The target is a MarR family winged helix-turn-helix transcriptional regulator from Akkermansia muciniphila.

Target sequence: MSKESVNIHVNNYCQLRDKQYAVYTEYARKHGLTTKELFILDIIYFAQDGCTQAGICERLSATKQTVSAAIKKFWKLGYLSFEESKTDRRIRLIRFTAAGKEYVERIIPLPRRRKTTPWRN

Starting nanobody binder, numbered sequentially rather than by an antibody scheme: DVQLVESGGGSVQAGGSLRLSCAASGRTDDTVNMAWFRQAPGKEREFVVAINLRTGSTSYADSVKGRFTISVDNAKDTVYLQMNSLKPEDTAVYYCAAVTIFADYYDDADYWGLGTQVTVSS

This is the structural model for those sequences.
């Protein structure tokens, strides 16, 4: 494979990656969010048993400072609750309040929210 | 900064009761739970009880469930621990803790009191 052919493939991959990220960034902006904030809300929404901040940091390869700032924002808005883990009572799990769930469901696209819904095609 | 000052400790005979207080000054709206821990000599600090300040939901260690009751007076920024039917194994230094939105574990609380001694004799 020539150097020019390799460079073309790498360039095409970078363009697709940048295009995908720009879509998420524009979508987050329309909802008054950063891209990281959008991803954090998505993780919390789909965590069946709740999640920890450490788990969010690991999944996104994000700093504790970034995750903590988002958690503080959503906490002050009344969207988050902290509940005891059923398997280890010392662990506090992040979940949405009723208000938080209502808010995030206006943001999370319908195909992602319908994971338990029969397909429409 | 949050400052936590425990009081109400002392000596009682088994079967007796004590009421601990924790005055919590400077508490921010980032505080999710208030908790009590205890540490007997030569043992690790152990969880006793926590209360969620927003919901009132409580979580008790199995060893104290039914005997201890946590409550909060938000007007006075004070947390109480009513301890009934005390046993010699309840002998420990009792610590108040404030757990913020930044902790994944109760024992990673950001703020701790200096503790108050409880001694239960046979």
């Amino acid at each position: 494979m020539s150097k020019e052919s390799v460079n073309i493939h790498v360039n095409n991959y970078c363009q697709l990656r940048d295009k995908q990220y720009a879509v998420y960034t524009e979508y987050a902006r329309k909802h008054g969010l950063t891209t990281k904030e959008l991803f954090i809300l998505d993780i919390i929404y789909f965590a069946q048993d709740g999640c920890t901040q450490a788990g969010i940091c690991e999944r996104l390869s994000a700093t504790k400072q970034t995750v903590s700032a988002a958690i503080k924002k959503f906490w002050k808005l009344g969207y988050l609750s902290f509940e005891e883990s059923k398997t280890d009572r010392r662990i506090r799990l992040i979940r949405f309040t009723a208000a938080g769930k209502e808010y995030v469901e206006r943001i999370i696209p319908l195909p992602r929210r319908r994971k338990t819904t029969p397909w429409r095609n | 900064d949050v400052q936590l000052v425990e009081s109400g400790g002392g000596s009682v005979q088994a079967g007796g009761s004590l009421r601990l207080s924790c005055a919590a000054s400077g508490r921010t709206d980032d505080t999710v739970n208030m908790a009590w821990f205890r540490q007997a000599p030569g043992k690790e600090r152990e969880f006793v009880v926590a209360i969620n300040l927003r919901t009132g939901s409580t979580s008790y260690a199995d060893s104290v469930k039914g005997r201890f009751t946590i409550s909060v007076d938000n007007a006075k920024d004070t947390v109480y621990l009513q301890m009934n039917s005390l046993k010699p194994e309840d002998t420990a230094v009792y610590y108040c803790a404030a757990v913020t939105i930044f902790a994944d574990y109760y024992d990673d609380a950001d703020y701790w009191g200096l503790g108050t001694q409880v001694t239960v004799s046979s």

All structures and binding outcomes here are computed predictions, not measurements.

## Trial 1: D29N

Would D29N loosen the starting design's grip on the target?

Result: Yes, its predicted grip loosens greatly. Binder Asp29, in CDR1, forms a salt bridge with target Lys76 and hydrogen-bonds through its backbone to target Trp75. The Asn29 variant cannot be placed reliably on the target, so the lost charge is only a possible cause. The starting design stays.

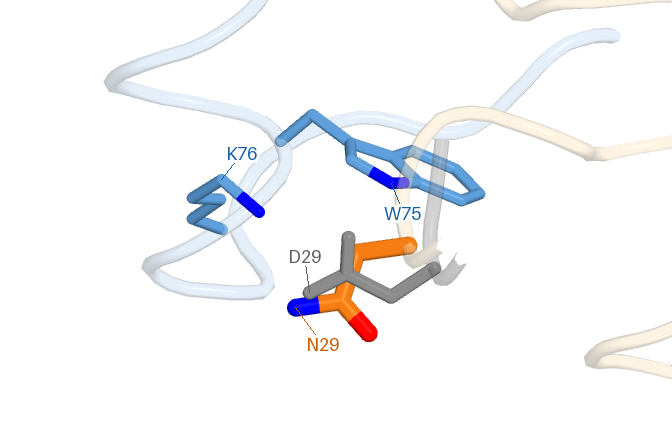
D29N laid onto the earlier pose, with the old side chain gray, the new one orange, and target Trp75 and Lys76 blue. Only one of the repeated predictions is pictured each time, with dashes for its possible hydrogen bonds; the text follows the consensus of the predictions, so the two can differ.

## Trial 2: N33D+S59Y

Does N33D+S59Y give the target a stronger partner than the starting design?

Result: Yes, a stronger partner is predicted. In CDR1, binder Asn33's hydrogen bond to target Arg92 becomes a salt bridge from Asp33. In CDR2, binder Ser59's hydrogen bond to target Glu84 gives way to Tyr59, which rests against target Glu84 and Arg89 and hydrogen-bonds to the latter's backbone. Charge pairing and broader packing may both help, but their effects cannot be separated. Both mutations carry forward.

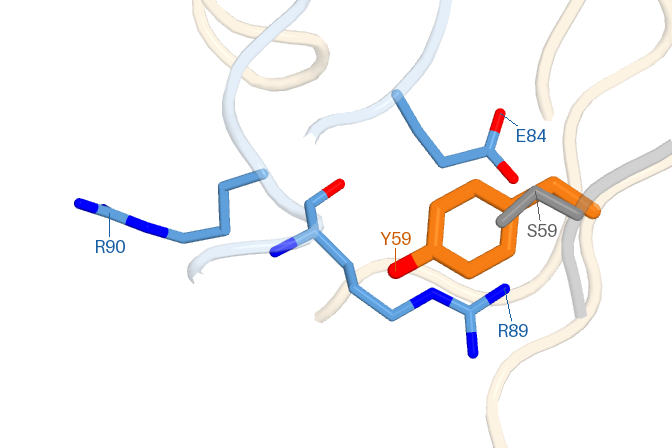
S59Y with target Glu84, Arg89 and Arg90.

## Trial 3: I101L

Against the best design so far, is I101L better, worse or a tie?

Result: Worse, as modelled. Binder Ile101, in CDR3, nestles against target Lys72, Trp75 and Phe82, and its backbone hydrogen-bonds to target Gln53. Leucine keeps these contacts, so they do not explain the loss. Perhaps isoleucine's branching fits this largely hydrophobic patch better. Ile101 stays.

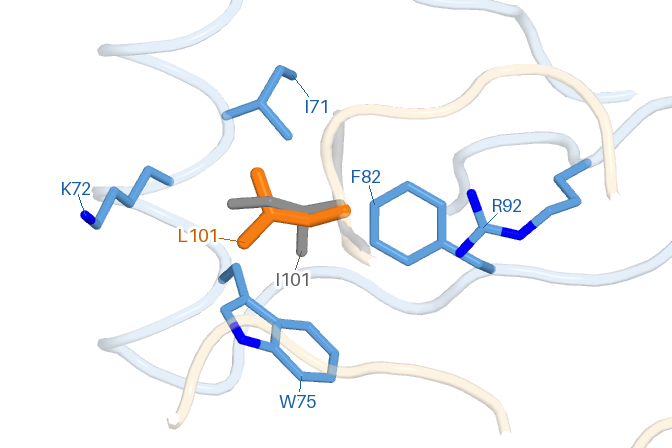
I101L with target Ile71, Lys72, Trp75, Phe82 and Arg92.

## Trial 4: V32L

How does V32L affect affinity for the target?

Result: There is no discernible effect on predicted affinity. Binder Val32, in CDR1, lies against target Trp75 and Phe82, and the longer leucine also reaches target Arg92. Other contacts come and go, with binder Val99 leaving that same arginine, so gains and losses may cancel. Val32 stays.

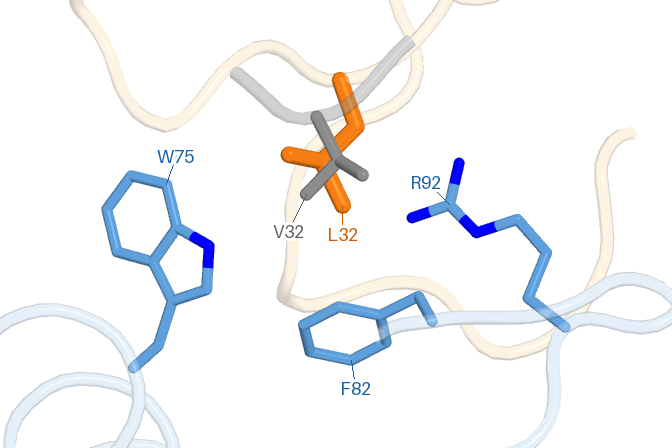
V32L with target Trp75, Phe82 and Arg92.

## Trial 5: D29M+D104T

Which word fits binding with D29M+D104T: stronger or weaker?

Result: Much weaker, by prediction. Beforehand, binder Asp29's backbone hydrogen-bonds to target Trp75. Binder Asp104, in CDR3, sits against target Thr52 and Gln53 and hydrogen-bonds to the target backbone at Gln53, Ala54 and Arg92. Branched, neutral threonine may disturb that network, but the variant has no dependable pose and neither mutation is tested alone. Both are dropped.

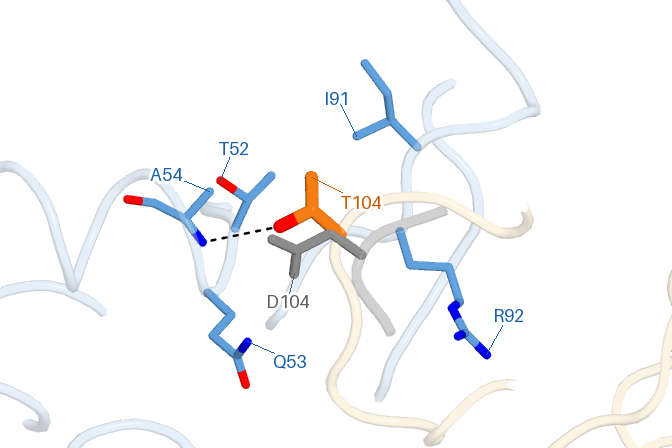
D104T with target Thr52, Gln53, Ala54, Ile91 and Arg92.

## Trial 6: Y105R

Would the binder lose grip with Y105R?

Result: No, its computed grip tightens. Binder Tyr105, in CDR3, leans on target Arg90 and Ile91. Arg105 instead forms a salt bridge with target Asp88, while also coming near the positive charge of target Arg90. The attraction seems to outweigh the repulsion in this loop of mixed charge. Y105R carries forward.

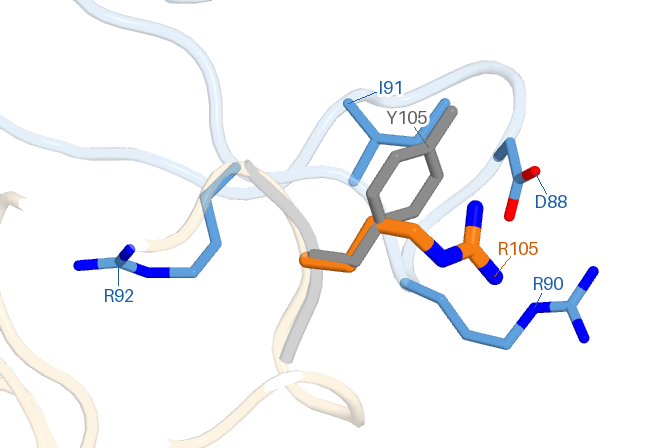
Y105R with target Asp88, Arg90, Ile91 and Arg92.

## Trial 7: D29Y

Does D29Y make a stronger partner than the best design so far?

Result: No, an equivalent one is predicted. Binder Asp29's backbone hydrogen bond to target Trp75 disappears, and Tyr29 only grazes target Lys72. Aspartate is therefore dispensable here, despite trial 1. Its salt bridge with target Lys76 is already absent from the best design so far, which may account for the difference. Asp29 stays.

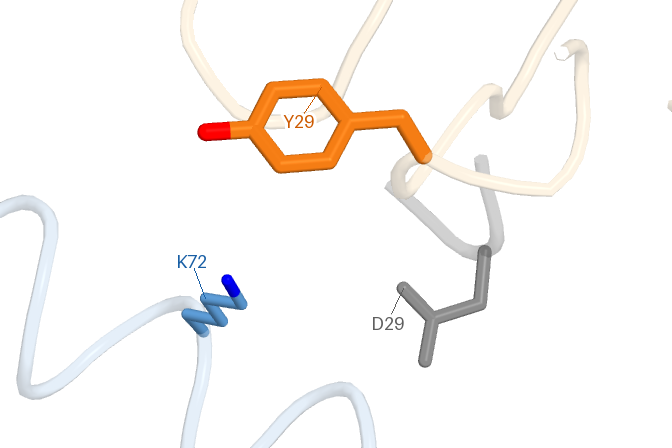
D29Y near target Lys72, with the old binder laid onto the new pose.

## Trial 8: A103G

Which tag suits A103G: better, worse or tie?

Result: Far worse, in the prediction. Alanine and glycine at this CDR3 position both hydrogen-bond through their backbone to target Arg92. Elsewhere, binder Asp29 loses its bond to target Trp75 and binder Asp107 meets target Arg90. These shifts hardly explain so large a drop; glycine may make the loop too flexible. Binder Ala103 stays.

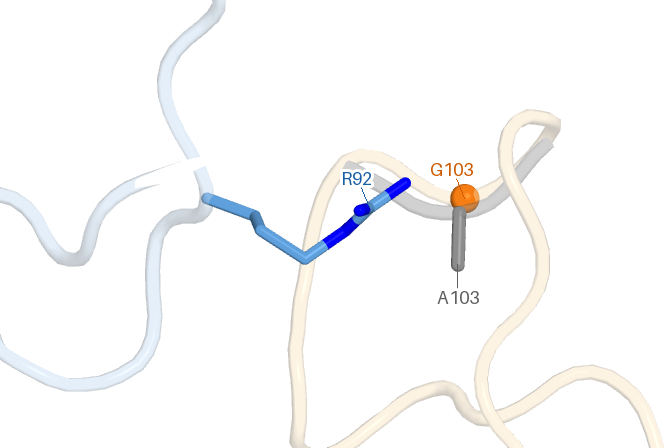
A103G with target Arg92.

## Trial 9: D30L

What does D30L do to affinity?

Result: Predicted affinity increases. Binder Asp30, in CDR1, forms a salt bridge with target Lys72, whereas Leu30 packs against that residue. Lysine's long hydrocarbon stem may suit a nonpolar neighbour, which is also easier to strip of water than aspartate.

Changes elsewhere could matter too. Binder Asn52 gains a hydrogen bond to the backbone of target Phe82, while binder Val99 and Thr100 lose contact with target Arg92. D30L carries forward.

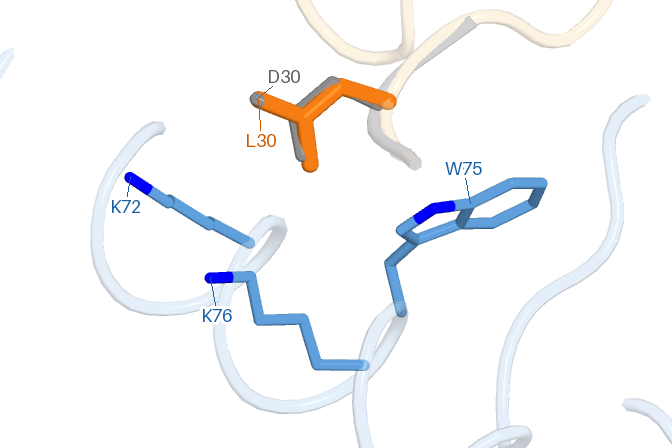
D30L with target Lys72, Trp75 and Lys76.

## Trial 10: D104N

Is binding stronger or weaker with D104N?

Result: Weaker, as computed. Binder Asn104 retains aspartate's hydrogen bonds to the target backbone at Gln53, Ala54 and Arg92. It still touches target Thr52 but no longer packs against Gln53. Target Gln53 and Ala54 lie at the start of a helix, where exposed backbone NH groups often favor a negative charge, so the neutral amide may be a poorer match. Asp104 stays.

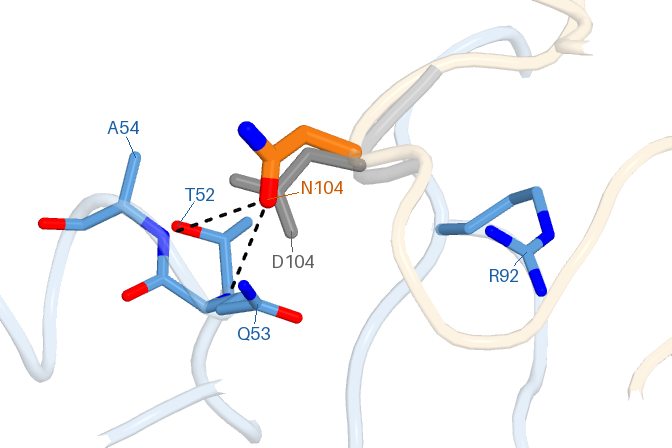
D104N with target Thr52, Gln53, Ala54 and Arg92.

## Trial 11: R105W

If the R105W variant were made, would it lose grip?

Result: Yes, its grip is expected to loosen sharply. Binder Arg105 pairs with target Asp88 and lies against target Ile91, close to Arg90. Tryptophan cannot make that salt bridge, but neither could the original tyrosine, so its bulk may also count. The variant's placement is too uncertain to tell. Arg105 stays.

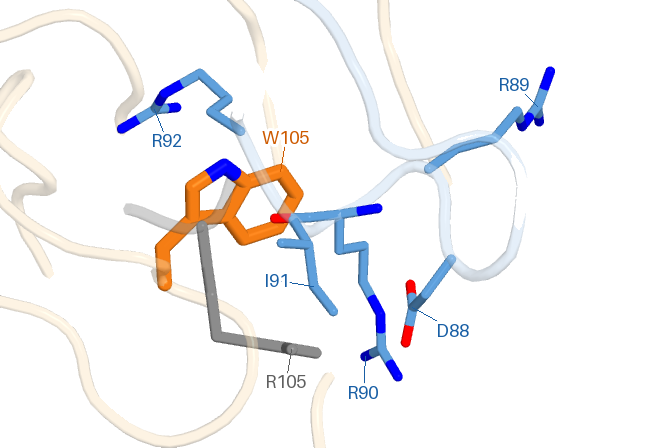
R105W with target Asp88, Arg89, Arg90, Ile91 and Arg92.

## Trial 12: T58A

Does T58A offer the target a stronger partner?

Result: No, it is modelled as equivalent. Neither threonine nor alanine at this CDR2 position makes lasting contact with the target, which probably explains the tolerance. Binder Val99, Thr100 and Ala103 pick up contacts with target Arg92, without evident benefit. Binder Thr58 stays.

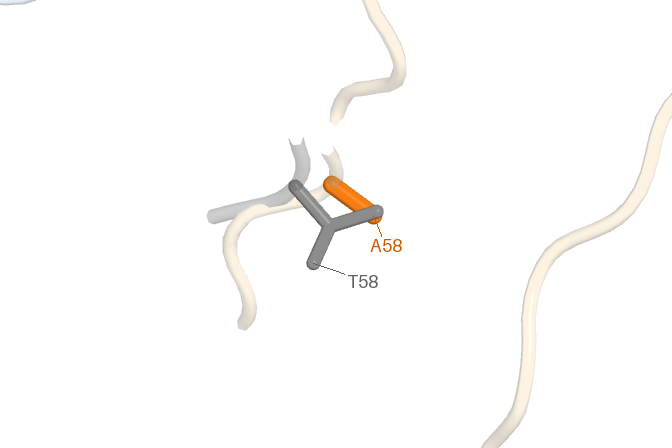
T58A, with no target residue near enough to draw.

## Trial 13: Y106L

Should Y106L be tagged better, worse or tie?

Result: A predicted tie. Binder Tyr106, in CDR3, packs against target Arg90 and Arg92 and shares a backbone-to-backbone hydrogen bond with Arg90. Leucine preserves all this but loses tyrosine's hydrogen bond to Arg92. Backbone pairing and packing appear to matter more than the ring or its hydroxyl. Tyr106 stays.

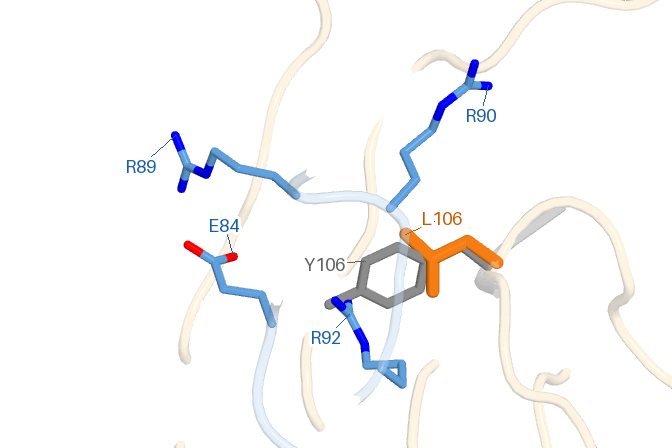
Y106L with target Glu84, Arg89, Arg90 and Arg92.

## Trial 14: L30P+N52F

How does affinity respond to L30P+N52F?

Result: Computed affinity decreases steeply. Binder Leu30 rests on target Lys72, and binder Asn52, in CDR2, hydrogen-bonds to the backbone of target Phe82. No trustworthy arrangement emerges for the variant. Proline could distort CDR1, and phenylalanine adds bulk while offering no side-chain hydrogen bond, so either or both could be responsible. Neither is kept.

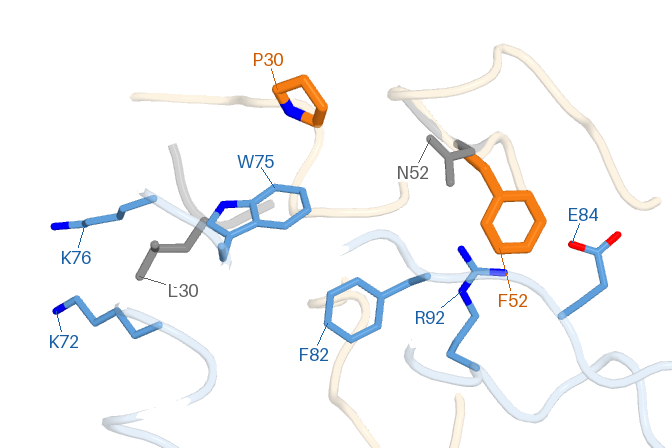
L30P+N52F laid onto the earlier pose, with target Lys72, Trp75, Lys76, Phe82, Glu84 and Arg92.

## Trial 15: D110E

Which describes binding with D110E: stronger or weaker?

Result: Neither; it is predicted to be about equal. This CDR3 position keeps its charge, and neither side chain consistently reaches the target. As in trial 12, binder Val99, Thr100 and Ala103 gain contacts with target Arg92 to no clear effect. Binder Asp110 stays.

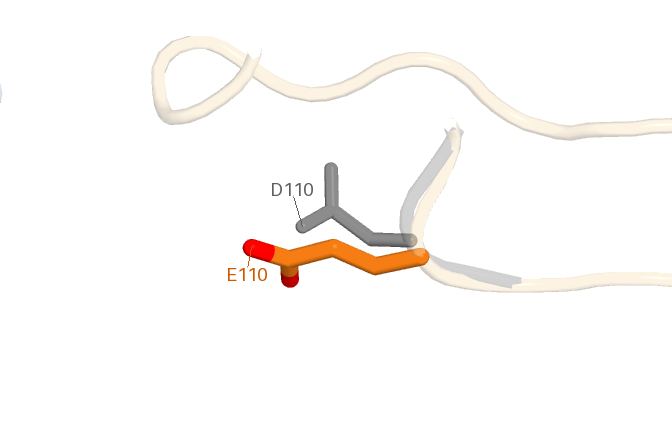
D110E, with no target residue within drawing range.

## Trial 16: D33E+R105E

Would D33E+R105E cost the binder some of its grip?

Result: Yes, the modelled grip is far looser. Binder Asp33 and Arg105 form salt bridges with target Arg92 and Asp88, respectively, while the variant's contacts cannot be assigned with confidence. Glu33 keeps its charge but is longer, and Glu105 reverses the charge facing target Asp88. Repulsion there is plausible, though neither mutation is isolated. Both are dropped.

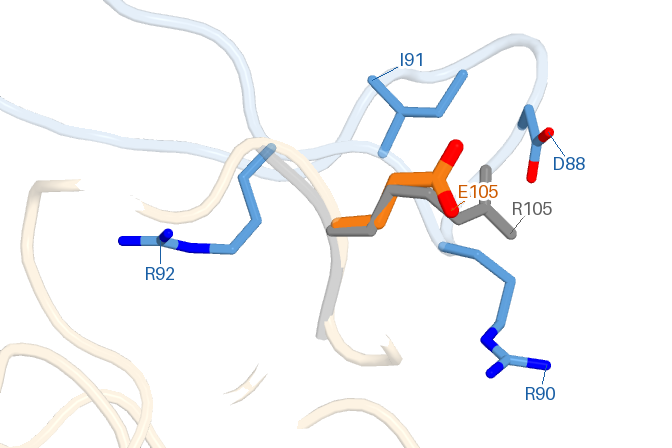
R105E with target Asp88, Arg90, Ile91 and Arg92.

## The final design

The best design overall carries D30L+N33D+S59Y+Y105R. It is predicted to bind far better than the starting design, with a confidently modelled interface.

Final sequence: DVQLVESGGGSVQAGGSLRLSCAASGRTDLTVDMAWFRQAPGKEREFVVAINLRTGSTYYADSVKGRFTISVDNAKDTVYLQMNSLKPEDTAVYYCAAVTIFADRYDDADYWGLGTQVTVSS

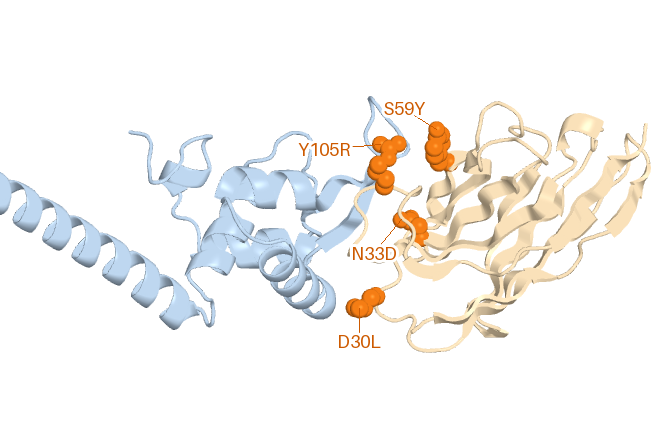
The whole final complex, with the target pale blue, the binder pale orange and the side chains that differ from the start as orange spheres.

## What this target wants

Along the target stretch from Asp88 to Arg92, the predictions favor matched charges supported by packing. Binder Arg105 pairs with target Asp88. Binder Asp33 pairs with target Arg92 and binder Tyr59 lies against target Arg89, though these two mutations show their benefit only as a pair. Binder position 106 bonds to the target backbone and accepts tyrosine or leucine.

Around target Lys72, Trp75 and Phe82, the predictions favor nonpolar binder side chains: leucine at 30, valine or leucine at 32, and isoleucine over leucine at 101. At the helix beginning with target Gln53, they favor binder Asp104 over its neutral counterpart.

The binder changes to avoid are glycine at 103, asparagine at 104 and tryptophan at 105, along with D29M+D104T, L30P+N52F and D33E+R105E. Binder position 29 calls for care, since asparagine fares badly in the starting design while tyrosine is tolerated later. Modest changes at binder positions 58 and 110, which lack steady contact with the target, bring no predicted gain.